The target is the tyrosine recombinase XerC from Mycobacteriales, possibly a single domain of it.

Target sequence: MTGDRYPDQQMPFAEPLPPQWQRFADLREDLLLNYSYNTARAYWNDLDEWFRWAVERDKDVLRLTEKDKKQYVALLRRRKYSESTIRRRTVTLRLLYRIKKNGRKNG

Starting minibinder: MREREERRRELSGLIYDSLYEFLRRHLSGEEAEEIFERFRSRTANLPFPEALRRFLQVVAAIIRRRRRR

Predicted starting complex, target first:
Amino acid sequence: MTGDRYPDQQMPFAEPLPPQWQRFADLREDLLLNYSYNTARAYWNDLDEWFRWAVERDKDVLRLTEKDKKQYVALLRRRKYSESTIRRRTVTLRLLYRIKKNGRKNG
Amino acid sequence: MREREERRRELSGLIYDSLYEFLRRHLSGEEAEEIFERFRSRTANLPFPEALRRFLQVVAAIIRRRRRR
Repeated sequence: MTGDRYPDQQMPFAEPLPPQWQRFADLREDLLLNYSYNTARAYWNDLDEWFRWAVERDKDVLRLTEKDKKQYVALLRRRKYSESTIRRRTVTLRLLYRIKKNGRKNG
Repeated sequence: MREREERRRELSGLIYDSLYEFLRRHLSGEEAEEIFERFRSRTANLPFPEALRRFLQVVAAIIRRRRRR
């Protein structure tokens, strides 16, 4: 116990997790367990970037509209990401949403 | 069932690697190490989904802090 905690983040583990983040974590696991490690690692990174962007914009990563997705893609293009990277990130989110649609049946 | 458990163990490394990289990008080295070690300590015995939930909480909290300040 020291006094060197962050003032704004003094107990990041103390609050209950929002239900949508619980669901995102479960869906992310369900998706990634279907792939080899190298593929799962790439999809993990894609989903992590979508989550960070969504949180930054006060959006729920599980409820992004088509307009939201176009905004993220436009950002990636401005930052000079390759089209293949942009395509893979978009595919990864689509795969997650497909599992979300069927999530109760898978688990 | 054994296949899924082994893959969960492999994926657990991604949680810690991703968090450490994120913390180092957004915080001083001392702050990043402190939060990372606290995270590791508190998640060491948790199932993968619970550790992932905590990872998301830490990431989101830091993003929201930096946005507001």

All structures here are computed, and every effect on binding is a prediction drawn from them, not a measurement.

## Round 1: R7Y and D17E

In the binder's first helix, Arg7 rests on target Leu33 and hydrogen-bonds to its backbone, while Asp17 has no steady partner. With R7Y and D17E, predicted binding appears enhanced, and this design becomes the incumbent.

Tyr7 lies against the target's Leu33 and Tyr37 and hydrogen-bonds to the backbone of Tyr35, Ser36 and Tyr37. Glu17, one carbon longer than aspartate, forms a salt bridge with target Arg41. Either change could explain the gain.

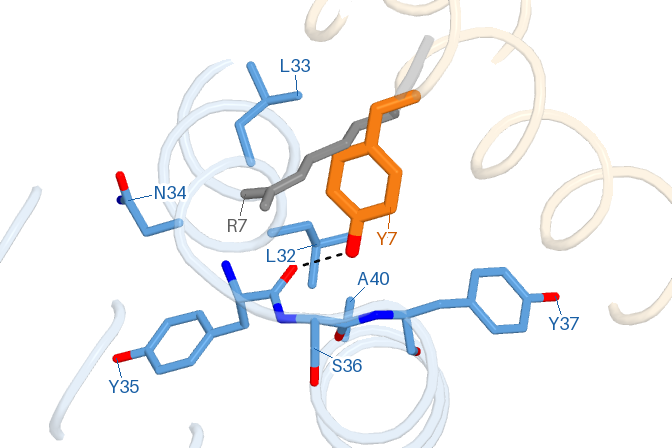
R7Y near target Leu33, Tyr35, Ser36 and Tyr37, with the old side chain gray, the new one orange and target residues blue. Throughout, dashed lines are the polar contacts of just the one model drawn; the text follows the consensus of the predictions, so the two can differ.

## Round 2: R38A, F55Y and Q57L

Binder Arg38, in the second helix, only grazes the target. In the third, Phe55 sits against target Trp44 and Asp48, and Gln57 touches Pro12, Leu17 and the Glu15 backbone. The mutations seem to raise modeled affinity greatly, and all three are carried forward.

Tyr55 keeps the ring contacts and adds hydrogen bonds to target Asp48 and Arg52. Leu57 gives up a backbone bond but nestles among target Pro12, Leu17 and Trp21, a nonpolar patch that suits leucine. Ala38 remains peripheral, so the other two are the likelier contributors.

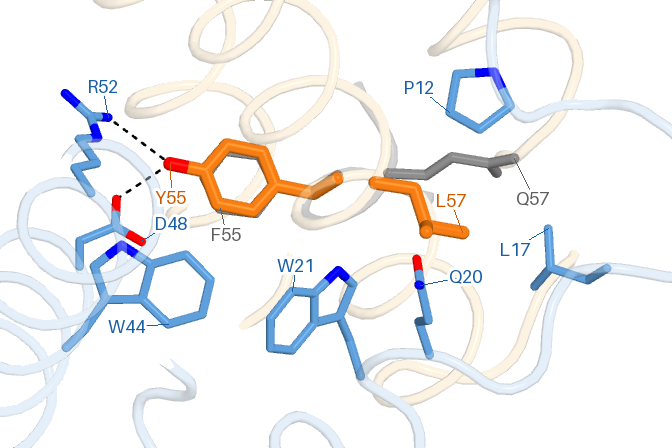
Q57L and F55Y with target Pro12, Leu17, Trp21, Trp44, Asp48 and Arg52.

## Round 3: R4H and R8A

Early in the binder's first helix, Arg4 brushes target Leu33, while Arg8 leans on it and forms a salt bridge with Glu29. The predicted change in binding is a decrease, so the incumbent stays.

His4 settles against target Leu33, but Ala8 reaches nothing, and binder Tyr7 and Leu14 lose contact with target Tyr37. Removing the salt bridge plausibly loosens this end of the helix.

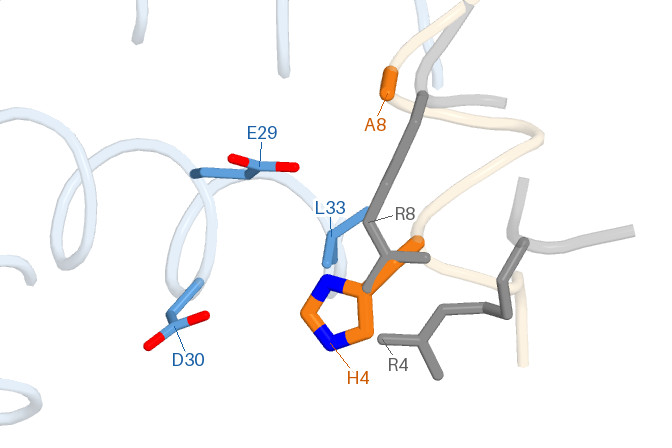
R4H and R8A beside target Glu29 and Leu33.

## Round 4: R42A and R67K

Binder Arg42, in the second helix, lies on target Phe13. Arg67, late in the third, bonds to the backbone of target Glu56 and pairs with Asp58. R42A and R67K are predicted to weaken binding and are dropped.

Lys67 reproduces the arginine's contacts, whereas Ala42 leaves Phe13 and binder Leu57 parts from target Pro12. A looser hold on this target loop may be the cost.

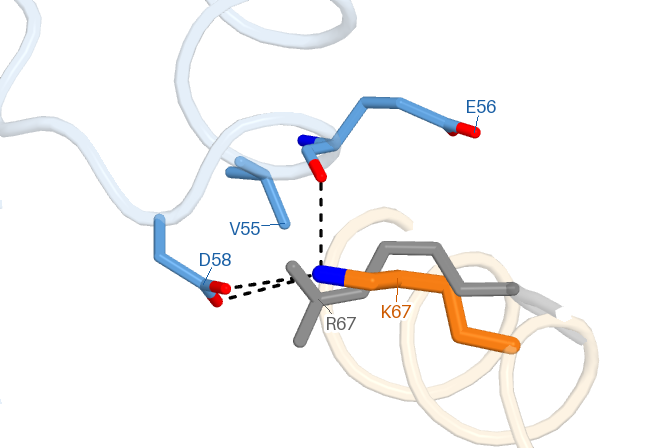
R67K beside target Val55, Glu56 and Asp58.

## Round 5: E10Y and E31S

Binder Glu10, in the first helix, touches target Tyr37, and Glu31, in the second, bonds to the backbone of target Tyr6. Relative to the incumbent, computed binding weakens, and neither mutation is kept.

Tyr10 contacts target Tyr37 and Arg41 and bonds to the Tyr37 backbone, but binder Tyr7 loses its bonds to Ser36 and Tyr37. The two binder tyrosines may compete for one site. Ser31, meanwhile, gives up the bond to target Tyr6.

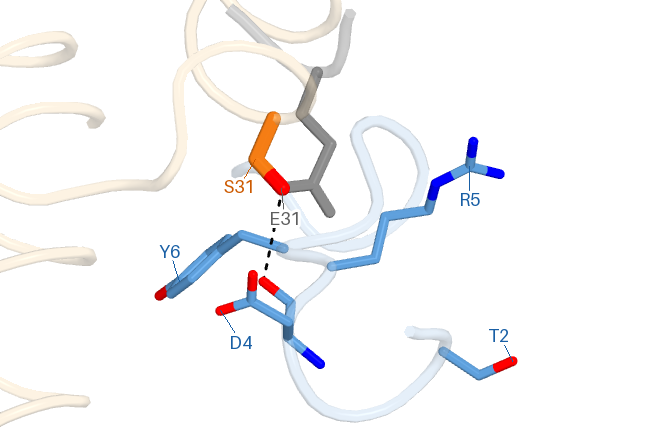
E31S near target Arg5 and Tyr6.

## Round 6: E21R, R42A and R54A

Binder Glu21, in the first helix, has no steady partner in this comparison. Arg42 rests on target Phe13, and Arg54, in the third helix, on Leu17. With these mutations, predicted binding appears diminished, and the incumbent stands.

Arg21 finds no partner, Ala42 still touches Phe13 and Ala54 merely skims it. Binder Val58 also loses target Pro12. Trimming two long side chains may leave this loop less supported, though the charge reversal could matter too.

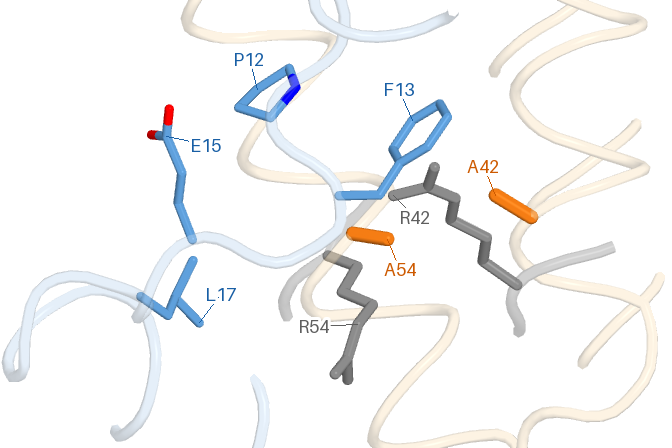
R54A and R42A with target Pro12, Phe13, Glu15 and Leu17.

## Round 7: A60E and R69Q

Ala60, in the binder's third helix, touches target Phe51 and Val55, while Arg69 at the tail has no steady contact. The pair seems to enhance modeled affinity, giving a new incumbent.

Glu60 lies along target Trp21 and Val55 and hydrogen-bonds to Trp21, whose ring NH is a natural partner for a carboxylate. Binder Arg64 also gains a salt bridge to target Asp58. Gln69 stays unengaged, which points to Glu60 without isolating it.

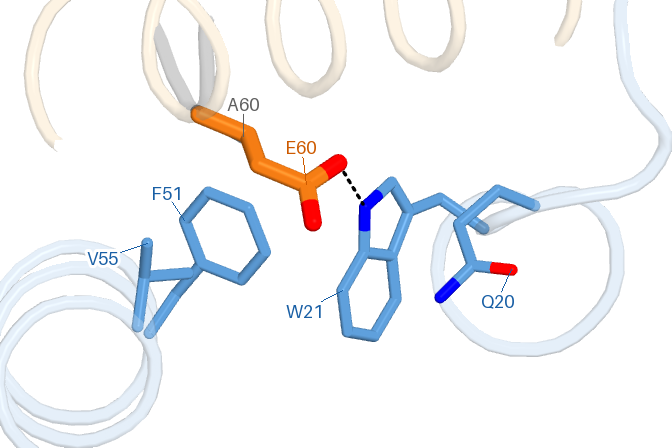
A60E among target Trp21, Phe51 and Val55.

## Round 8: E31I and E50N

In the incumbent, binder Glu31 now lacks a steady partner, and Glu50, in the third helix, only skims target Leu17. The forecast for E31I and E50N is a drop in binding, so both are discarded.

Neither new residue engages the target, yet the binder shifts and its Tyr7 loses its backbone bonds to the target. Contacts at the mutated positions do not explain the move.

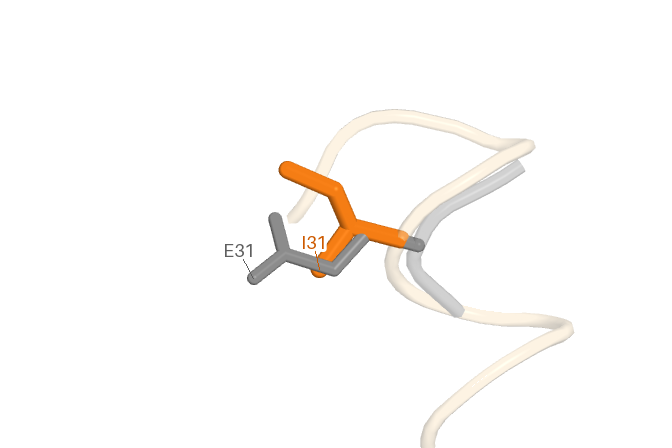
E31I, with the old binder laid onto the new pose and no target residue close enough to draw.

## Round 9: R53K, R54A and E60A

All three sit in the binder's third helix. Arg53 covers target Leu17, Trp21 and Gln22, hydrogen-bonding to the last. Arg54 touches Phe13 and Leu17 and pairs with Glu15, and Glu60 bonds to Trp21. The trio is predicted to weaken binding and is set aside.

Lys53 loses Trp21 and the Gln22 bond, Ala54 disengages, and Ala60 cannot hydrogen-bond through its side chain. The salt bridge from binder Arg64 goes too. These polar losses probably add up.

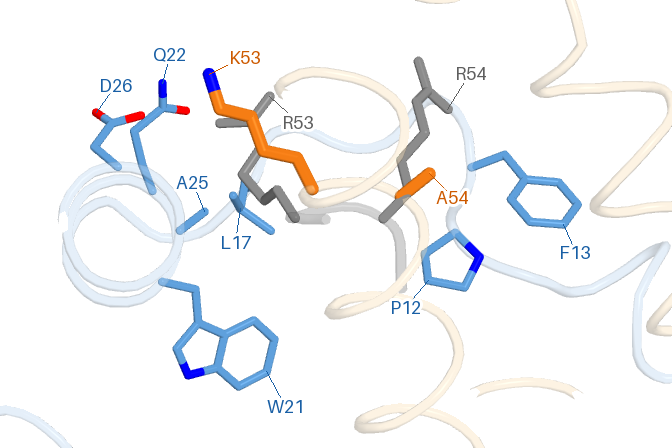
R53K and R54A near target Phe13, Leu17, Trp21 and Gln22.

## Round 10: I15M and A61L

Ile15, in the binder's first helix, presses on target Trp44, while Ala61, in the third, has no steady contact. Computed binding comes out below the incumbent's, and the pair is dropped.

Met15 still meets Trp44, and Leu61 only brushes target Gln10 and Pro12. Binder Tyr7 loses two backbone bonds and Arg8 leaves target Leu33. Swapping branched isoleucine for flexible methionine may unsettle the helix, but the cause is unclear.

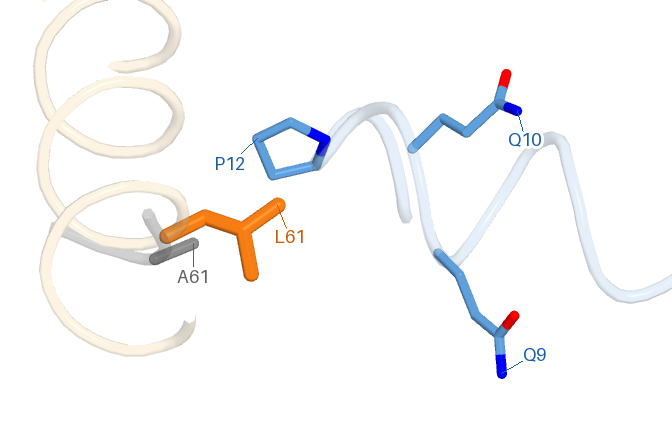
A61L near target Gln9, Gln10 and Pro12.

## Round 11: R53K, Y55K and V58A

Along the binder's third helix, Arg53 holds target Leu17, Trp21 and Gln22, Tyr55 bonds to Asp48 and Arg52, and Val58 touches Pro12. With these mutations, predicted binding appears sharply diminished, and the incumbent remains.

No reliable bound arrangement emerges, so new contacts cannot be read. Lys55 is a reasonable suspect, since it removes a central ring and puts positive charge near target Arg52, but the other two may share the blame.

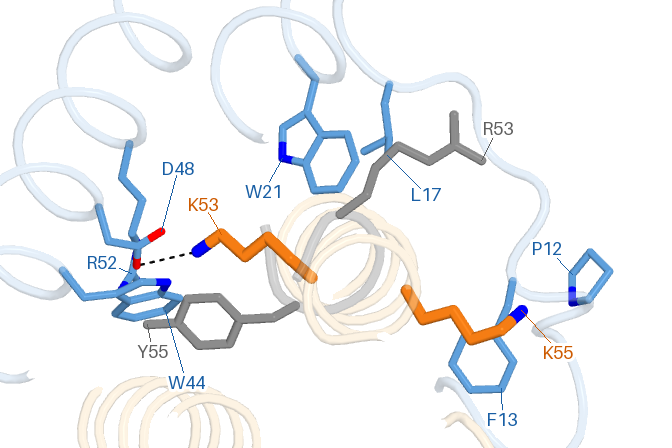
R53K and Y55K with target Leu17, Trp21, Trp44, Asp48 and Arg52.

## Round 12: E34I, R54A and I63T

Binder Glu34, in the second helix, has no steady partner. Arg54 engages target Phe13, Glu15 and Leu17, and Ile63, in the third helix, spans target Arg52, Val55 and Glu56. The set seems to leave modeled affinity about intact and is not adopted.

Ile34 picks up target Tyr6, Ala54 retains Leu17, and Thr63 keeps Val55 and Glu56. Binder Arg53 gains a bond to the target's Pro18 backbone. Gains may offset losses, and the Glu15 salt bridge looks dispensable here.

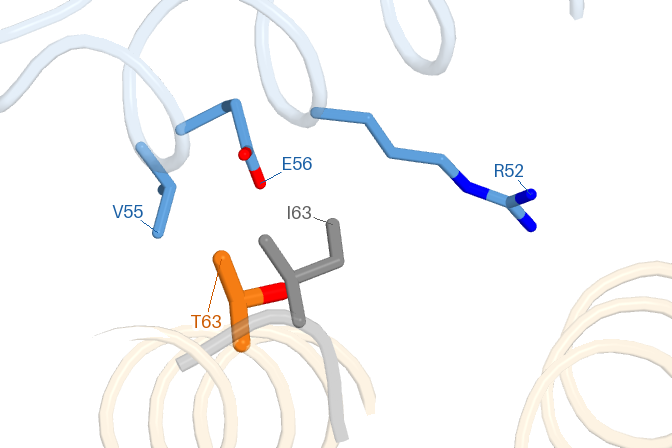
I63T beside target Arg52, Val55 and Glu56.

## Round 13: E17R, F22W and R54D

In the binder's first helix, Glu17 pairs with target Arg41 and Phe22 rests on Arg52. Binder Arg54 pairs with target Glu15. The predicted effect is a large fall in binding, and nothing is carried forward.

Trp22 still touches Arg52, but Arg17 and Asp54 lose their partners and the binder shifts. Both reversals put like charges where salt bridges were, so repulsion is a likely cause.

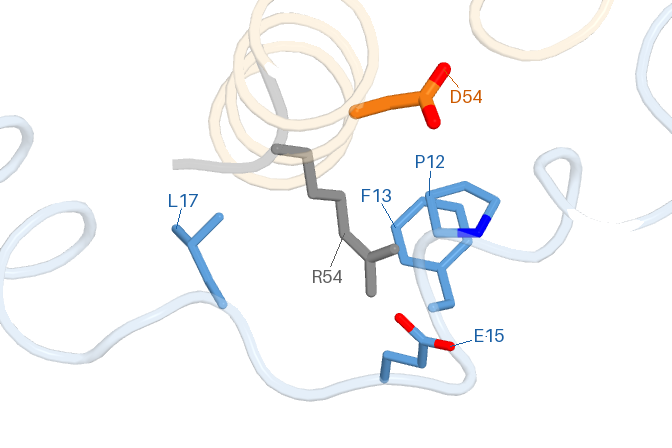
R54D near target Phe13, Glu15 and Leu17.

## Round 14: R53K and R65A

Binder Arg53 contacts target Leu17, Trp21 and Gln22, while Arg65, further along the third helix, just grazes target Arg5. These mutations are predicted to weaken binding, leaving the incumbent in place.

Lys53 picks up target Ala25 but again loses Trp21 and the Gln22 hydrogen bond. Ala65 has no steady contact. Every design with R53K has fared worse, suggesting that arginine's broad, flat tip matters beyond its charge, though the mutation never appears alone.

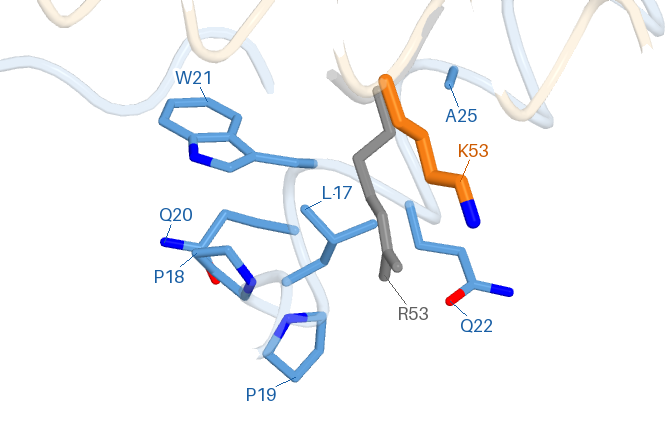
R53K among target Leu17, Trp21, Gln22 and Ala25.

## Round 15: R8S, I63Q and R67K

Binder Arg8 and Arg67 form salt bridges with target Glu29 and Asp58, respectively, and Ile63 lies across target Arg52, Val55 and Glu56. Computed binding falls far below the incumbent's, and the set is discarded.

The model cannot place this binder with confidence. Serine is probably too short to reach Glu29, and glutamine may suit Val55 less than branched isoleucine or threonine does, so both ends could be loosening together.

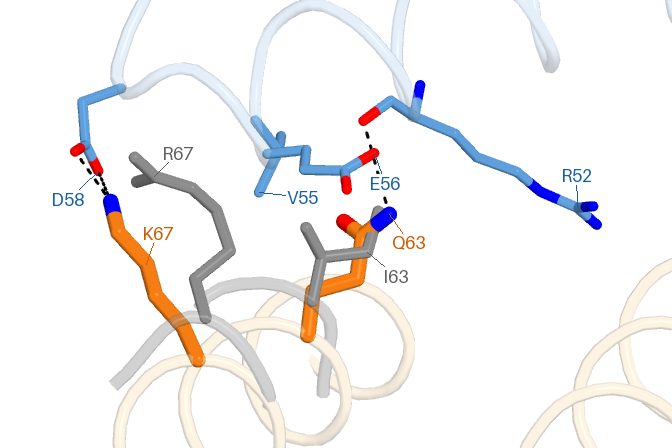
R67K and I63Q with target Arg52, Val55, Glu56 and Asp58.

## Round 16: Y7M, R54G and V59M

Binder Tyr7 touches target Leu33 and Tyr37 and makes backbone bonds there. Arg54 engages target Phe13, Glu15 and Leu17, and Val59, in the third helix, meets Phe51. With these mutations, predicted binding appears essentially unaffected, and the incumbent is kept.

Met7 preserves the packing without the hydrogen bonds, Gly54 almost disengages, and Met59 adds contact with target Arg52. Nonpolar coverage may be enough at binder position 7, unless gains elsewhere mask a loss.

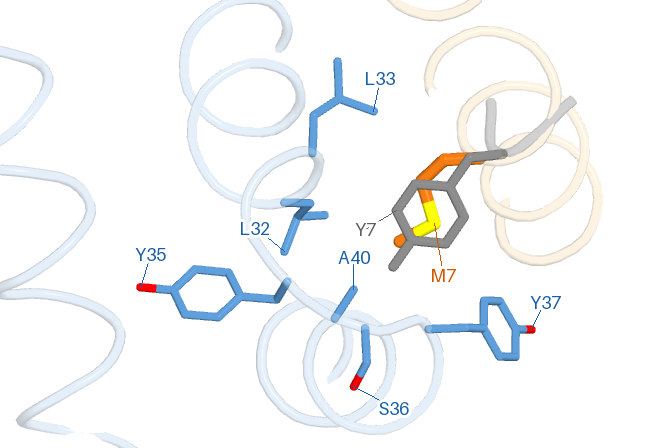
Y7M beside target Leu33, Tyr35, Ser36 and Tyr37.

## What the target wants

The best design comes from round 7 and carries R7Y, D17E, R38A, F55Y, Q57L, A60E and R69Q. It is predicted to bind far better than the start, with a confidently modeled interface.

Final sequence: MREREEYRRELSGLIYESLYEFLRRHLSGEEAEEIFEAFRSRTANLPFPEALRRYLLVVEAIIRRRRRQ

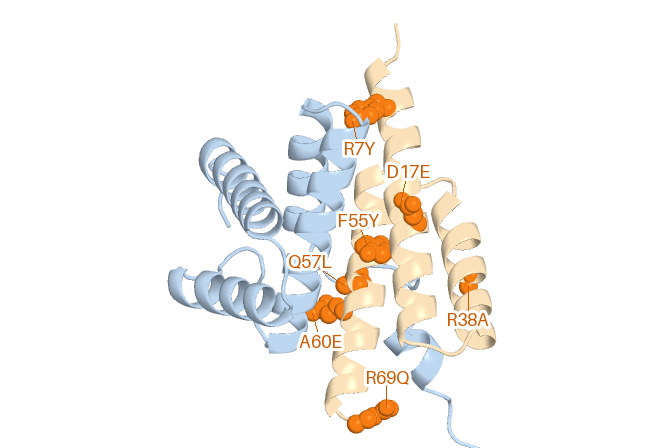
The final complex, with the target pale blue, the binder pale orange and side chains that differ from the start as orange spheres.

The predictions favor a nonpolar core built from the binder's first and third helices. Binder Leu14, Ile15, Phe48 and Leu52 surround target Trp44, while Leu56, Leu57 and Val59 cover target Trp21 and Phe51. Binder position 7 suits a large side chain, tyrosine or perhaps methionine, against target Leu33 and Tyr37, and position 63 a branched one against Val55.

Around that core, the models favor matched polar partners: binder Tyr55 for target Asp48 and Arg52, Glu60 for Trp21, Glu17 for Arg41, Arg8 for Glu29, Arg53 for Gln22, and Arg64 and Arg67 for Asp58. Binder Arg42 seems worth keeping against target Phe13, while position 54 can be small in some combinations.

The predictions argue against reversing charges at binder positions 17 and 54, shortening Arg8, putting lysine at 53 or 55, and placing a second tyrosine at 10. Because mutations always came in groups, each preference remains an inference.